The target is an acyl dehydratase from Pseudomonadota.

Target sequence: MKFADFKEGDIHELGPVLVDQEESIAFAERYDSQWFHVDPELARDGQWHGLIVSGWFTCALAMRLISREILADSDCYASPGLTYLKWLHPVRPGDQLRMKVRVIEARRSSSKDWLGVVRYQWTLRNQEEIEVLDLEAMTLFKLD

Starting nanobody, numbered sequentially along the chain: EVQLVESGGGLVQAGGSLRLSCVASGILDISKAQAWYRQPPGNERDWVATIQGSNTFYADSVKGRFTVSRDNAKNTLYLQMNSLEPEDTATYYCWDSKRKIWGQGTLVTVSS

Predicted starting complex, target first:
Amino acid sequence: MKFADFKEGDIHELGPVLVDQEESIAFAERYDSQWFHVDPELARDGQWHGLIVSGWFTCALAMRLISREILADSDCYASPGLTYLKWLHPVRPGDQLRMKVRVIEARRSSSKDWLGVVRYQWTLRNQEEIEVLDLEAMTLFKLD
Amino acid sequence: EVQLVESGGGLVQAGGSLRLSCVASGILDISKAQAWYRQPPGNERDWVATIQGSNTFYADSVKGRFTVSRDNAKNTLYLQMNSLEPEDTATYYCWDSKRKIWGQGTLVTVSS
Repeated sequence: MKFADFKEGDIHELGPVLVDQEESIAFAERYDSQWFHVDPELARDGQWHGLIVSGWFTCALAMRLISREILADSDCYASPGLTYLKWLHPVRPGDQLRMKVRVIEARRSSSKDWLGVVRYQWTLRNQEEIEVLDLEAMTLFKLD
Repeated sequence: EVQLVESGGGLVQAGGSLRLSCVASGILDISKAQAWYRQPPGNERDWVATIQGSNTFYADSVKGRFTVSRDNAKNTLYLQMNSLEPEDTATYYCWDSKRKIWGQGTLVTVSS
């Protein structure tokens, strides 16, 4: 999507994405190697009663959907950060996650007339309609 | 191959204490999890406690009574068991998450 395609109040629905156990473990072994993210047998028997994925892996799944569905063929320049990030419910191998992207603000930059600013909320829900991720992101787009 | 050997089991009266040891024949990776399990007579193996780095985790049934620790220089995992109850009677096993290996177990019997 180009900057001009973002309308305030629009909702884009993405996914579903299947949470793959092997992928989640490989991610956690490198980046968040807590036992309840990497050892399915120990995690099953532990306080979580099963493997849970790293919250950062959930963010990576959301970003994969954004990069492929929203930012592909865009003039994306940078992302200055997130306003907030909340992990609201455990995500497990076998979950199917559906994403909503709600456009909160789409404006030209006041300091750089060659940039558009999009602020949007990313939410993920599992197959039981339970919200697992809620964040607000900002993306800068080149204007031509 | 690396082996895990538990020791320190025995007969103890209710309210007593025991300290179990699990000695590894090779280096235990402190960035990975090690755990204690127990198998009561005629029952399945139950999780007791996990240690990873300096973080410790406990089953509800043992919280406040048991303490897991590790001596990294000795490649040894410990379980301090206080205020023992007859339902703590089991064979206790250690588990190394990195290697996916069990020890052979040590029997703890708690008499009333």

All structures and binding effects described here are predicted by computation rather than measured in a laboratory.

The first trial makes the substitution K100R in the binder's CDR3, where Lys100 forms a salt bridge with the target's Asp39. The variant comes out level with the starting design in the prediction and is not kept. Arg100 retains the salt bridge, lies against Asp39 and adds a hydrogen bond to the backbone of target Val38. Both side chains are long and positively charged, which probably makes them interchangeable in this setting.

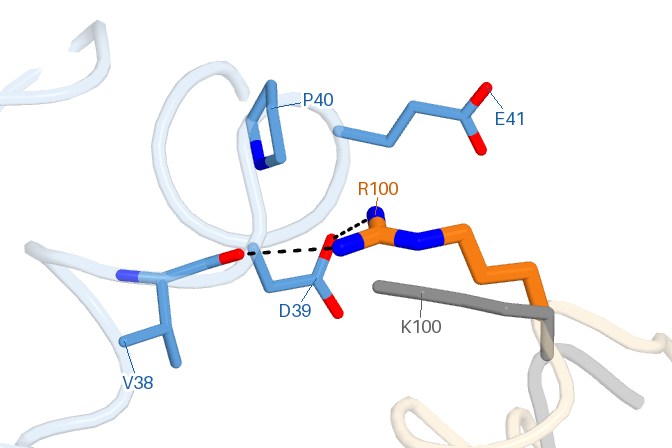
K100R beside target Val38, Asp39, Pro40 and Glu41, with the old side chain in gray, the new one in orange and the target's residues in blue. The close-ups each come from a single predicted structure, whose polar contacts are dashed; the text counts only contacts that most of the models share.

The second trial combines A35V in CDR1 with F57Y in CDR2. Binder Ala35 touches the target's Leu42, while Phe57 rests against target Trp35 and Phe36. This variant is expected to be a stronger binder and becomes the best design so far. Val35 and Tyr57 keep the same partners, although binder Gln52 loses contact with target Gln34 and binder Ser97 loses its hydrogen bond to Asp39. Valine may fill the space beside Leu42 more completely, and tyrosine preserves the aromatic ring, but their contributions cannot be separated.

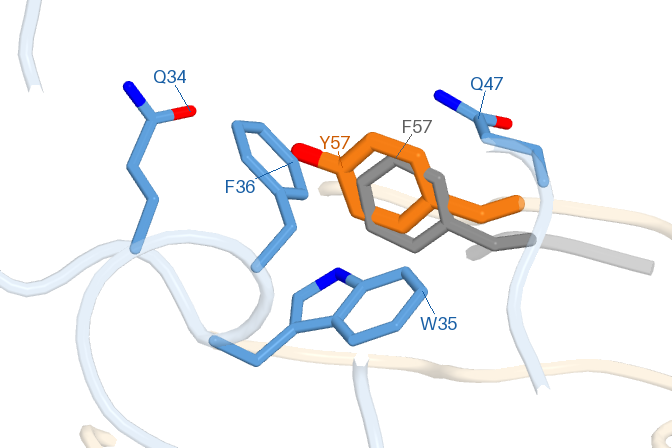
F57Y with target Gln34, Trp35, Phe36 and Gln47.

The third trial introduces Y57P, replacing the binder's ring that lies against target Trp35 and Phe36. The design falls far behind in the prediction and is discarded. No reliable binding arrangement emerges, so new contacts cannot be described. Proline removes the aromatic surface and restricts the backbone, which could distort this part of CDR2.

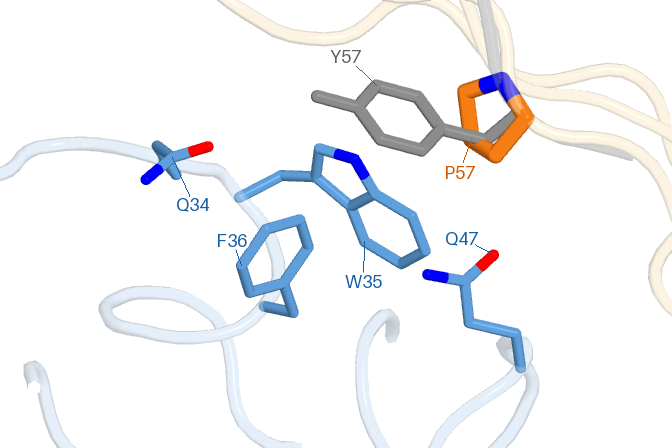
Y57P overlaid on the earlier design's pose, with target Gln34, Trp35, Phe36 and Gln47.

In the fourth trial, Q52S in CDR2 accompanies S97K in CDR3. Binder Gln52 hydrogen-bonds to the backbone of target Ser33 and Trp35 and also contacts Trp35, whereas Ser97 only grazes Asp39. A much weaker binder is expected, and neither substitution is kept. The variant cannot be placed on the target with confidence. Serine may be too short to reach the backbone as glutamine does, or lysine may crowd the site despite complementing the charge of Asp39.

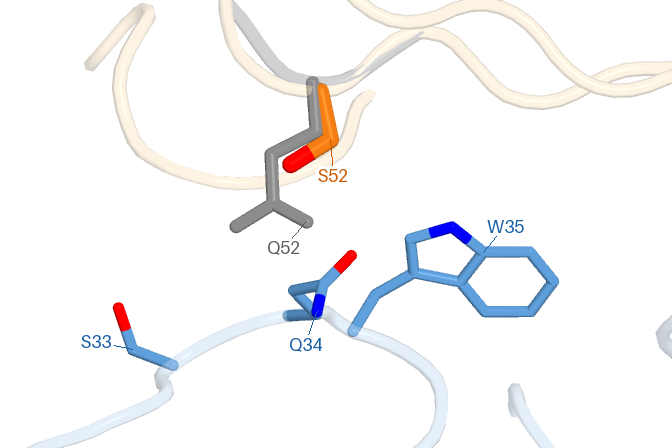
Q52S overlaid on the earlier design's pose, with target Ser33, Gln34 and Trp35.

The fifth trial tests Y57L at the binder's contact with target Trp35 and Phe36. The prediction puts it far behind the best design so far, which retains Tyr57. The modelled complex is too uncertain to supply contacts. Hydrophobic character alone appears insufficient here, perhaps because branched leucine fits the target's rings less well than a flat side chain does.

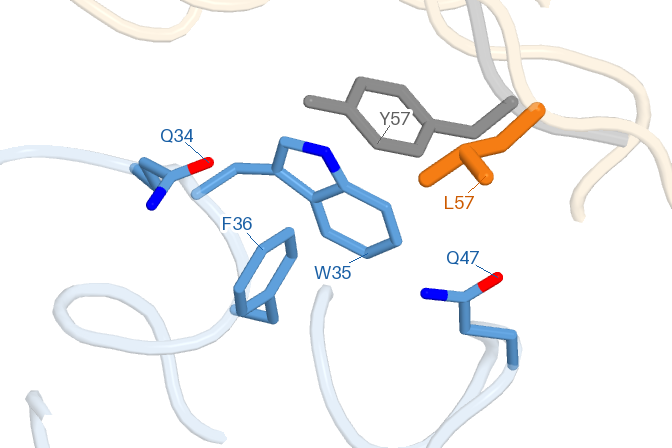
Y57L with target Gln34, Trp35, Phe36 and Gln47.

The sixth trial applies K100F to the binder's lysine that pairs with target Asp39. The variant is expected to be a far weaker binder and is set aside. It finds no dependable position on the target. Phenylalanine cannot form a salt bridge and would put a nonpolar ring beside a carboxylate, so the result suggests that positive charge matters at this position.

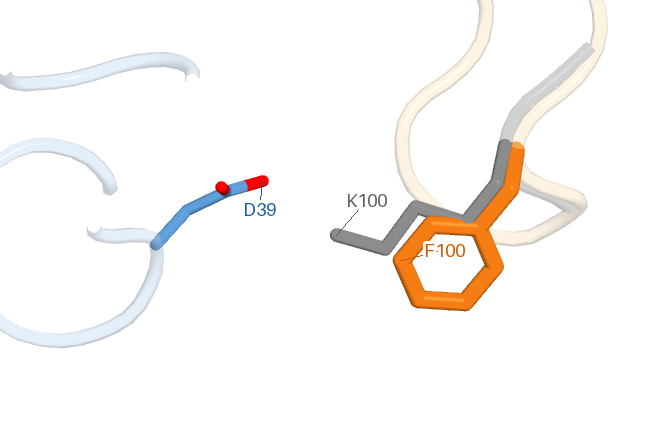
K100F overlaid on the earlier design's pose, with target Asp39.

The seventh trial, Y57R, again replaces the binder's tyrosine next to target Trp35 and Phe36. It comes out far behind in the prediction, and Tyr57 stays. How this variant would sit on the target is unresolved. Arginine can stack on aromatic rings, but its length, flexibility or positive charge may be poorly accommodated here.

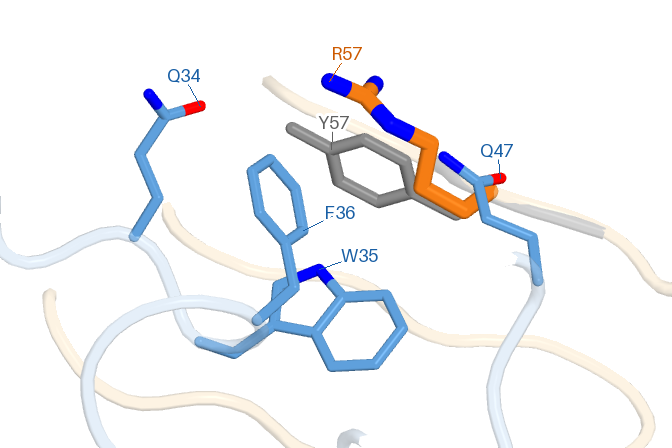
Y57R overlaid on the earlier design's pose, with target Gln34, Trp35, Phe36 and Gln47.

The eighth trial pairs T50L in CDR2 with S97Y. Binder Thr50 contacts target Trp35, and Ser97 makes only marginal contact with Asp39. The pair is expected to give a weaker binder and is not carried forward. Leu50 touches both Trp35 and Leu42, while Tyr97 hydrogen-bonds to target Glu29 and lies against Val38 and Asp39. The binder's Trp47 also gains contact with Leu42, including a hydrogen bond to its backbone.

Elsewhere, binder Ala33 loses target Trp35, binder Tyr37 loses its hydrogen bond and packing with target Asp45, and binder Asp46 comes close to the like charge of Asp45. The larger side chains may shift the binder at a cost that outweighs their new contacts, although neither can be singled out.

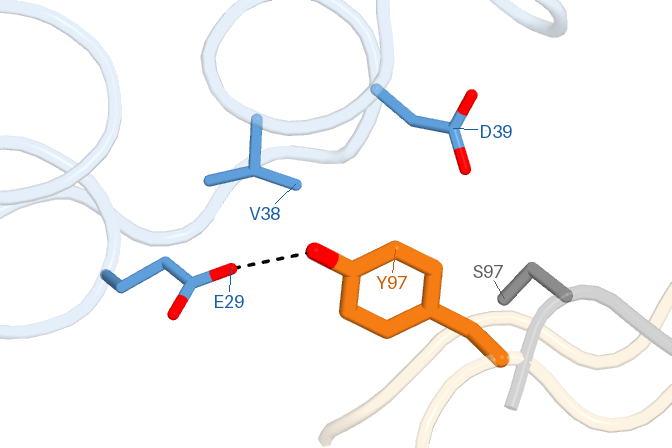
S97Y with target Glu29, Val38 and Asp39.

The ninth trial, Y57G, removes the binder's side chain that meets target Trp35 and Phe36. The variant comes out behind in the prediction and is dropped. Gly57 only brushes target Trp35 and Gln47. Binder Asn55 now hydrogen-bonds to Gln34 and touches Trp35, but binder Ala33 and Trp47 both lose contact with that tryptophan. The likely cost is looser packing around it. Glycine fares less poorly than leucine or arginine, suggesting that an ill-fitting side chain is more disruptive here than none.

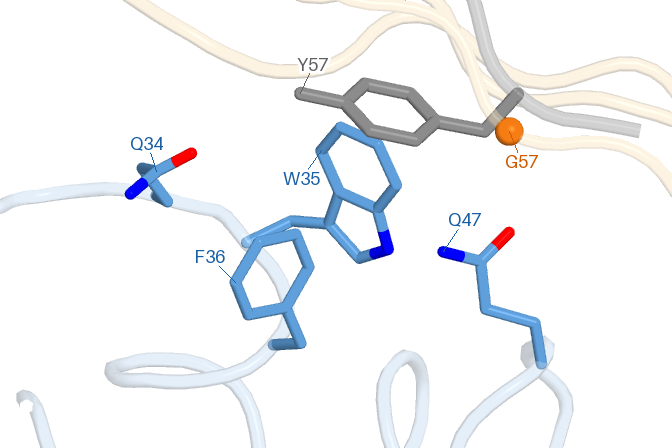
Y57G with target Gln34, Trp35, Phe36 and Gln47.

The tenth trial makes K100R again, this time in the binder carrying Val35 and Tyr57, where Lys100 still forms its salt bridge with target Asp39. The variant comes out ahead in the prediction and becomes the best design so far. Arg100 now forms salt bridges with both Asp39 and Glu41, probably because its broad guanidinium group can span the neighboring carboxylates. The Glu41 bridge is absent in the first trial, so the value of this substitution appears to depend on the rest of the binder.

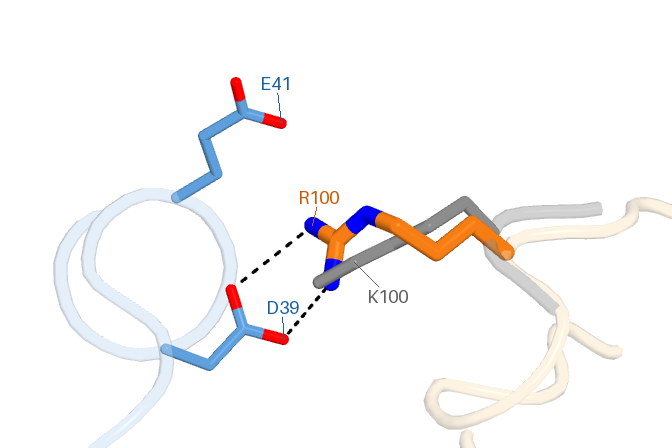
K100R with target Asp39 and Glu41.

The eleventh trial introduces Y57D into this Arg100 design, replacing the ring that contacts target Trp35 and Phe36. The prediction shows essentially no change, and Tyr57 is retained. Asp57 gives up Phe36 but touches and hydrogen-bonds to both Trp35 and Gln47 of the target. These polar interactions plausibly compensate for the lost ring, so an aromatic side chain is not the only workable choice.

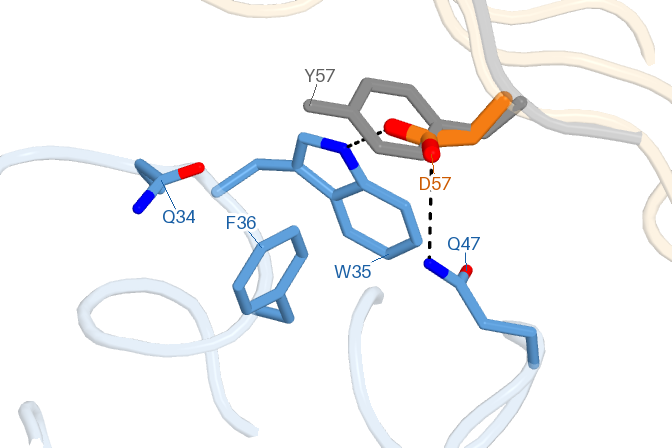
Y57D with target Gln34, Trp35, Phe36 and Gln47.

The twelfth trial combines V35A with S97E. Binder Val35 sits against target Leu42, and Ser97 lies at the edge of contact with Asp39. The expected result is a much weaker binder, so both substitutions are rejected. No trustworthy complex is obtained. Because the starting design forms an interface with Ala35, suspicion falls mainly on repulsion between Glu97 and the target's Asp39, but this trial does not isolate that effect.

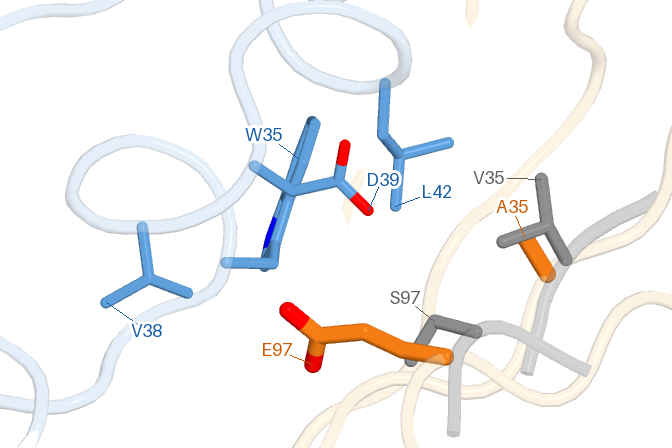
S97E and V35A with target Trp35, Val38, Asp39 and Leu42.

The thirteenth trial brings together Y57L and S97K, altering the binder's contact with target Trp35 and Phe36 and its slight contact with Asp39. In the prediction it trails the best design so far by a wide margin and is not kept. Its placement on the target remains uncertain. Y57L alone has a similar effect in the fifth trial and could account for the loss, leaving the role of Lys97 unknown.

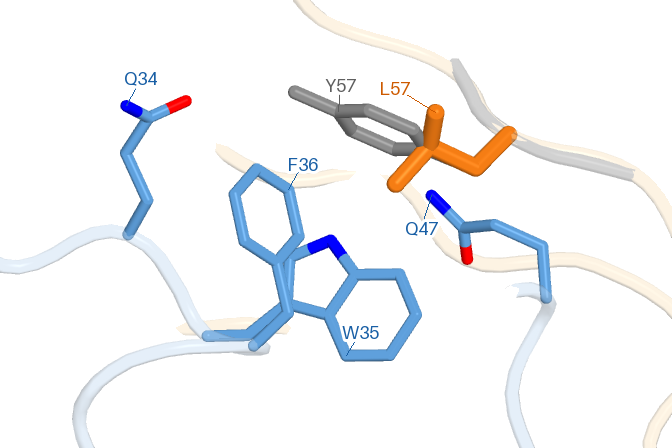
Y57L overlaid on the earlier design's pose, with target Gln34, Trp35, Phe36 and Gln47.

The fourteenth trial makes V35W in CDR1 and W95R in CDR3. Binder Val35 and Trp95 both rest against target Leu42. This design is expected to be a far weaker binder and is discarded. The prediction does not settle on a credible arrangement. Tryptophan may overfill the space that valine occupies, and arginine would bring a charge to a hydrophobic contact. Either could disrupt the packing around Leu42.

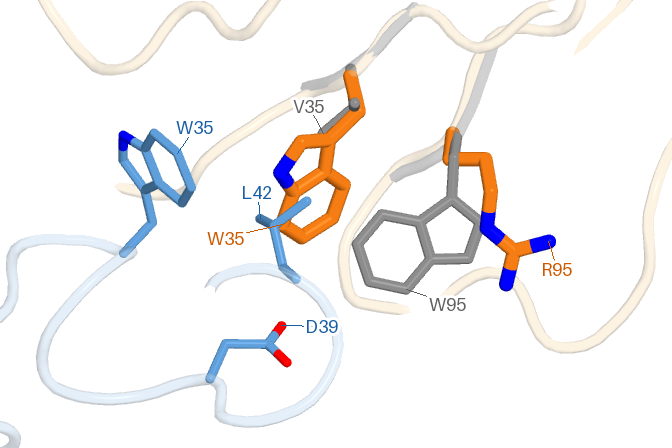
W95R and V35W overlaid on the earlier design's pose, with target Trp35, Asp39 and Leu42.

The fifteenth trial introduces G53W in CDR2, where the binder's Gly53 has no consistent contact with the target. The variant comes out ahead in the prediction and becomes the best design so far. Trp53 only skims target Ser33 and Gln34, so direct contacts do not readily explain the gain. Replacing a flexible glycine might steady the loop beside the binder's Gln52.

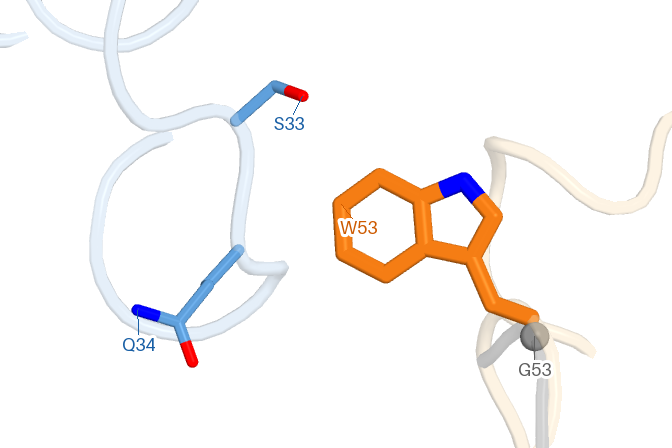
G53W with target Ser33 and Gln34.

The sixteenth trial repeats Y57D in the binder that now carries Trp53, with Tyr57 still lying against target Trp35 and Phe36. Predicted binding is about unchanged, and the tyrosine remains. Asp57 again touches and hydrogen-bonds to target Trp35 and Gln47, supporting the inference that these interactions can stand in for aromatic packing.

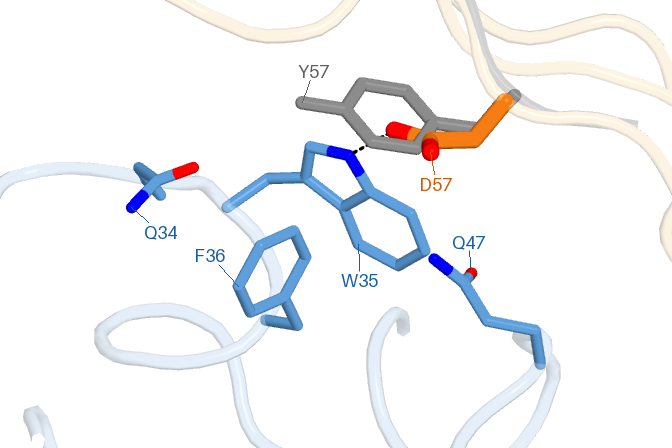
Y57D with target Gln34, Trp35, Phe36 and Gln47.

The best design overall is that of the fifteenth trial, carrying A35V, G53W, F57Y and K100R. It comes out far ahead of the starting nanobody in the prediction, and its interface is modelled with confidence.

Final sequence: EVQLVESGGGLVQAGGSLRLSCVASGILDISKAQVWYRQPPGNERDWVATIQWSNTYYADSVKGRFTVSRDNAKNTLYLQMNSLEPEDTATYYCWDSKRRIWGQGTLVTVSS

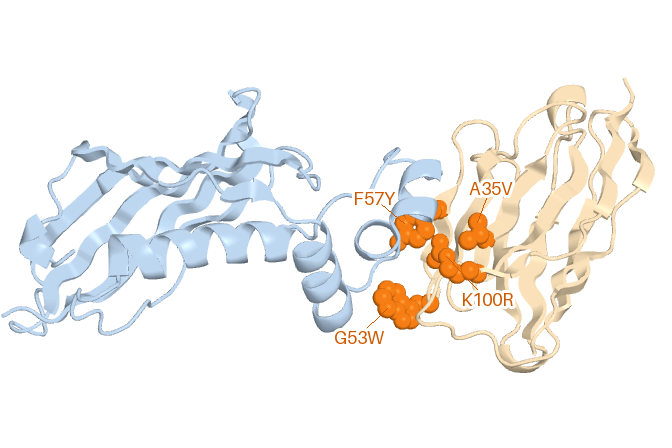
The whole final complex, with the target in pale blue, the binder in pale orange and the side chains that differ from the start as orange spheres.

The predictions favor a binder that encloses the target's Trp35 and Leu42 and complements the acidic residues nearby. Binder Ala33, Trp47, Thr50, Gln52 and Tyr57 surround Trp35, with Gln52 also touching Gln34 and hydrogen-bonding to the backbone of Ser33 and Trp35. Binder Val35, Tyr37 and Trp95 provide hydrophobic surface for Leu42. The framework contributes as well, since Tyr37 hydrogen-bonds to target Asp45 and Trp47 contacts Asp45 and Gly46.

At binder position 100, the predictions favor a positive side chain, preferably an arginine that reaches both Asp39 and Glu41, and disfavor phenylalanine. Position 57 suits an aromatic ring or a hydrogen-bonding aspartate, while proline, leucine, arginine and, less severely, glycine are best avoided. Tryptophan is preferred to glycine at position 53, for uncertain reasons. The predictions also lean toward a small hydrophobic residue at 35 and toward keeping Thr50, Gln52, Trp95 and Ser97, with no bulky or charged replacement at 97, although these preferences rest only on paired substitutions.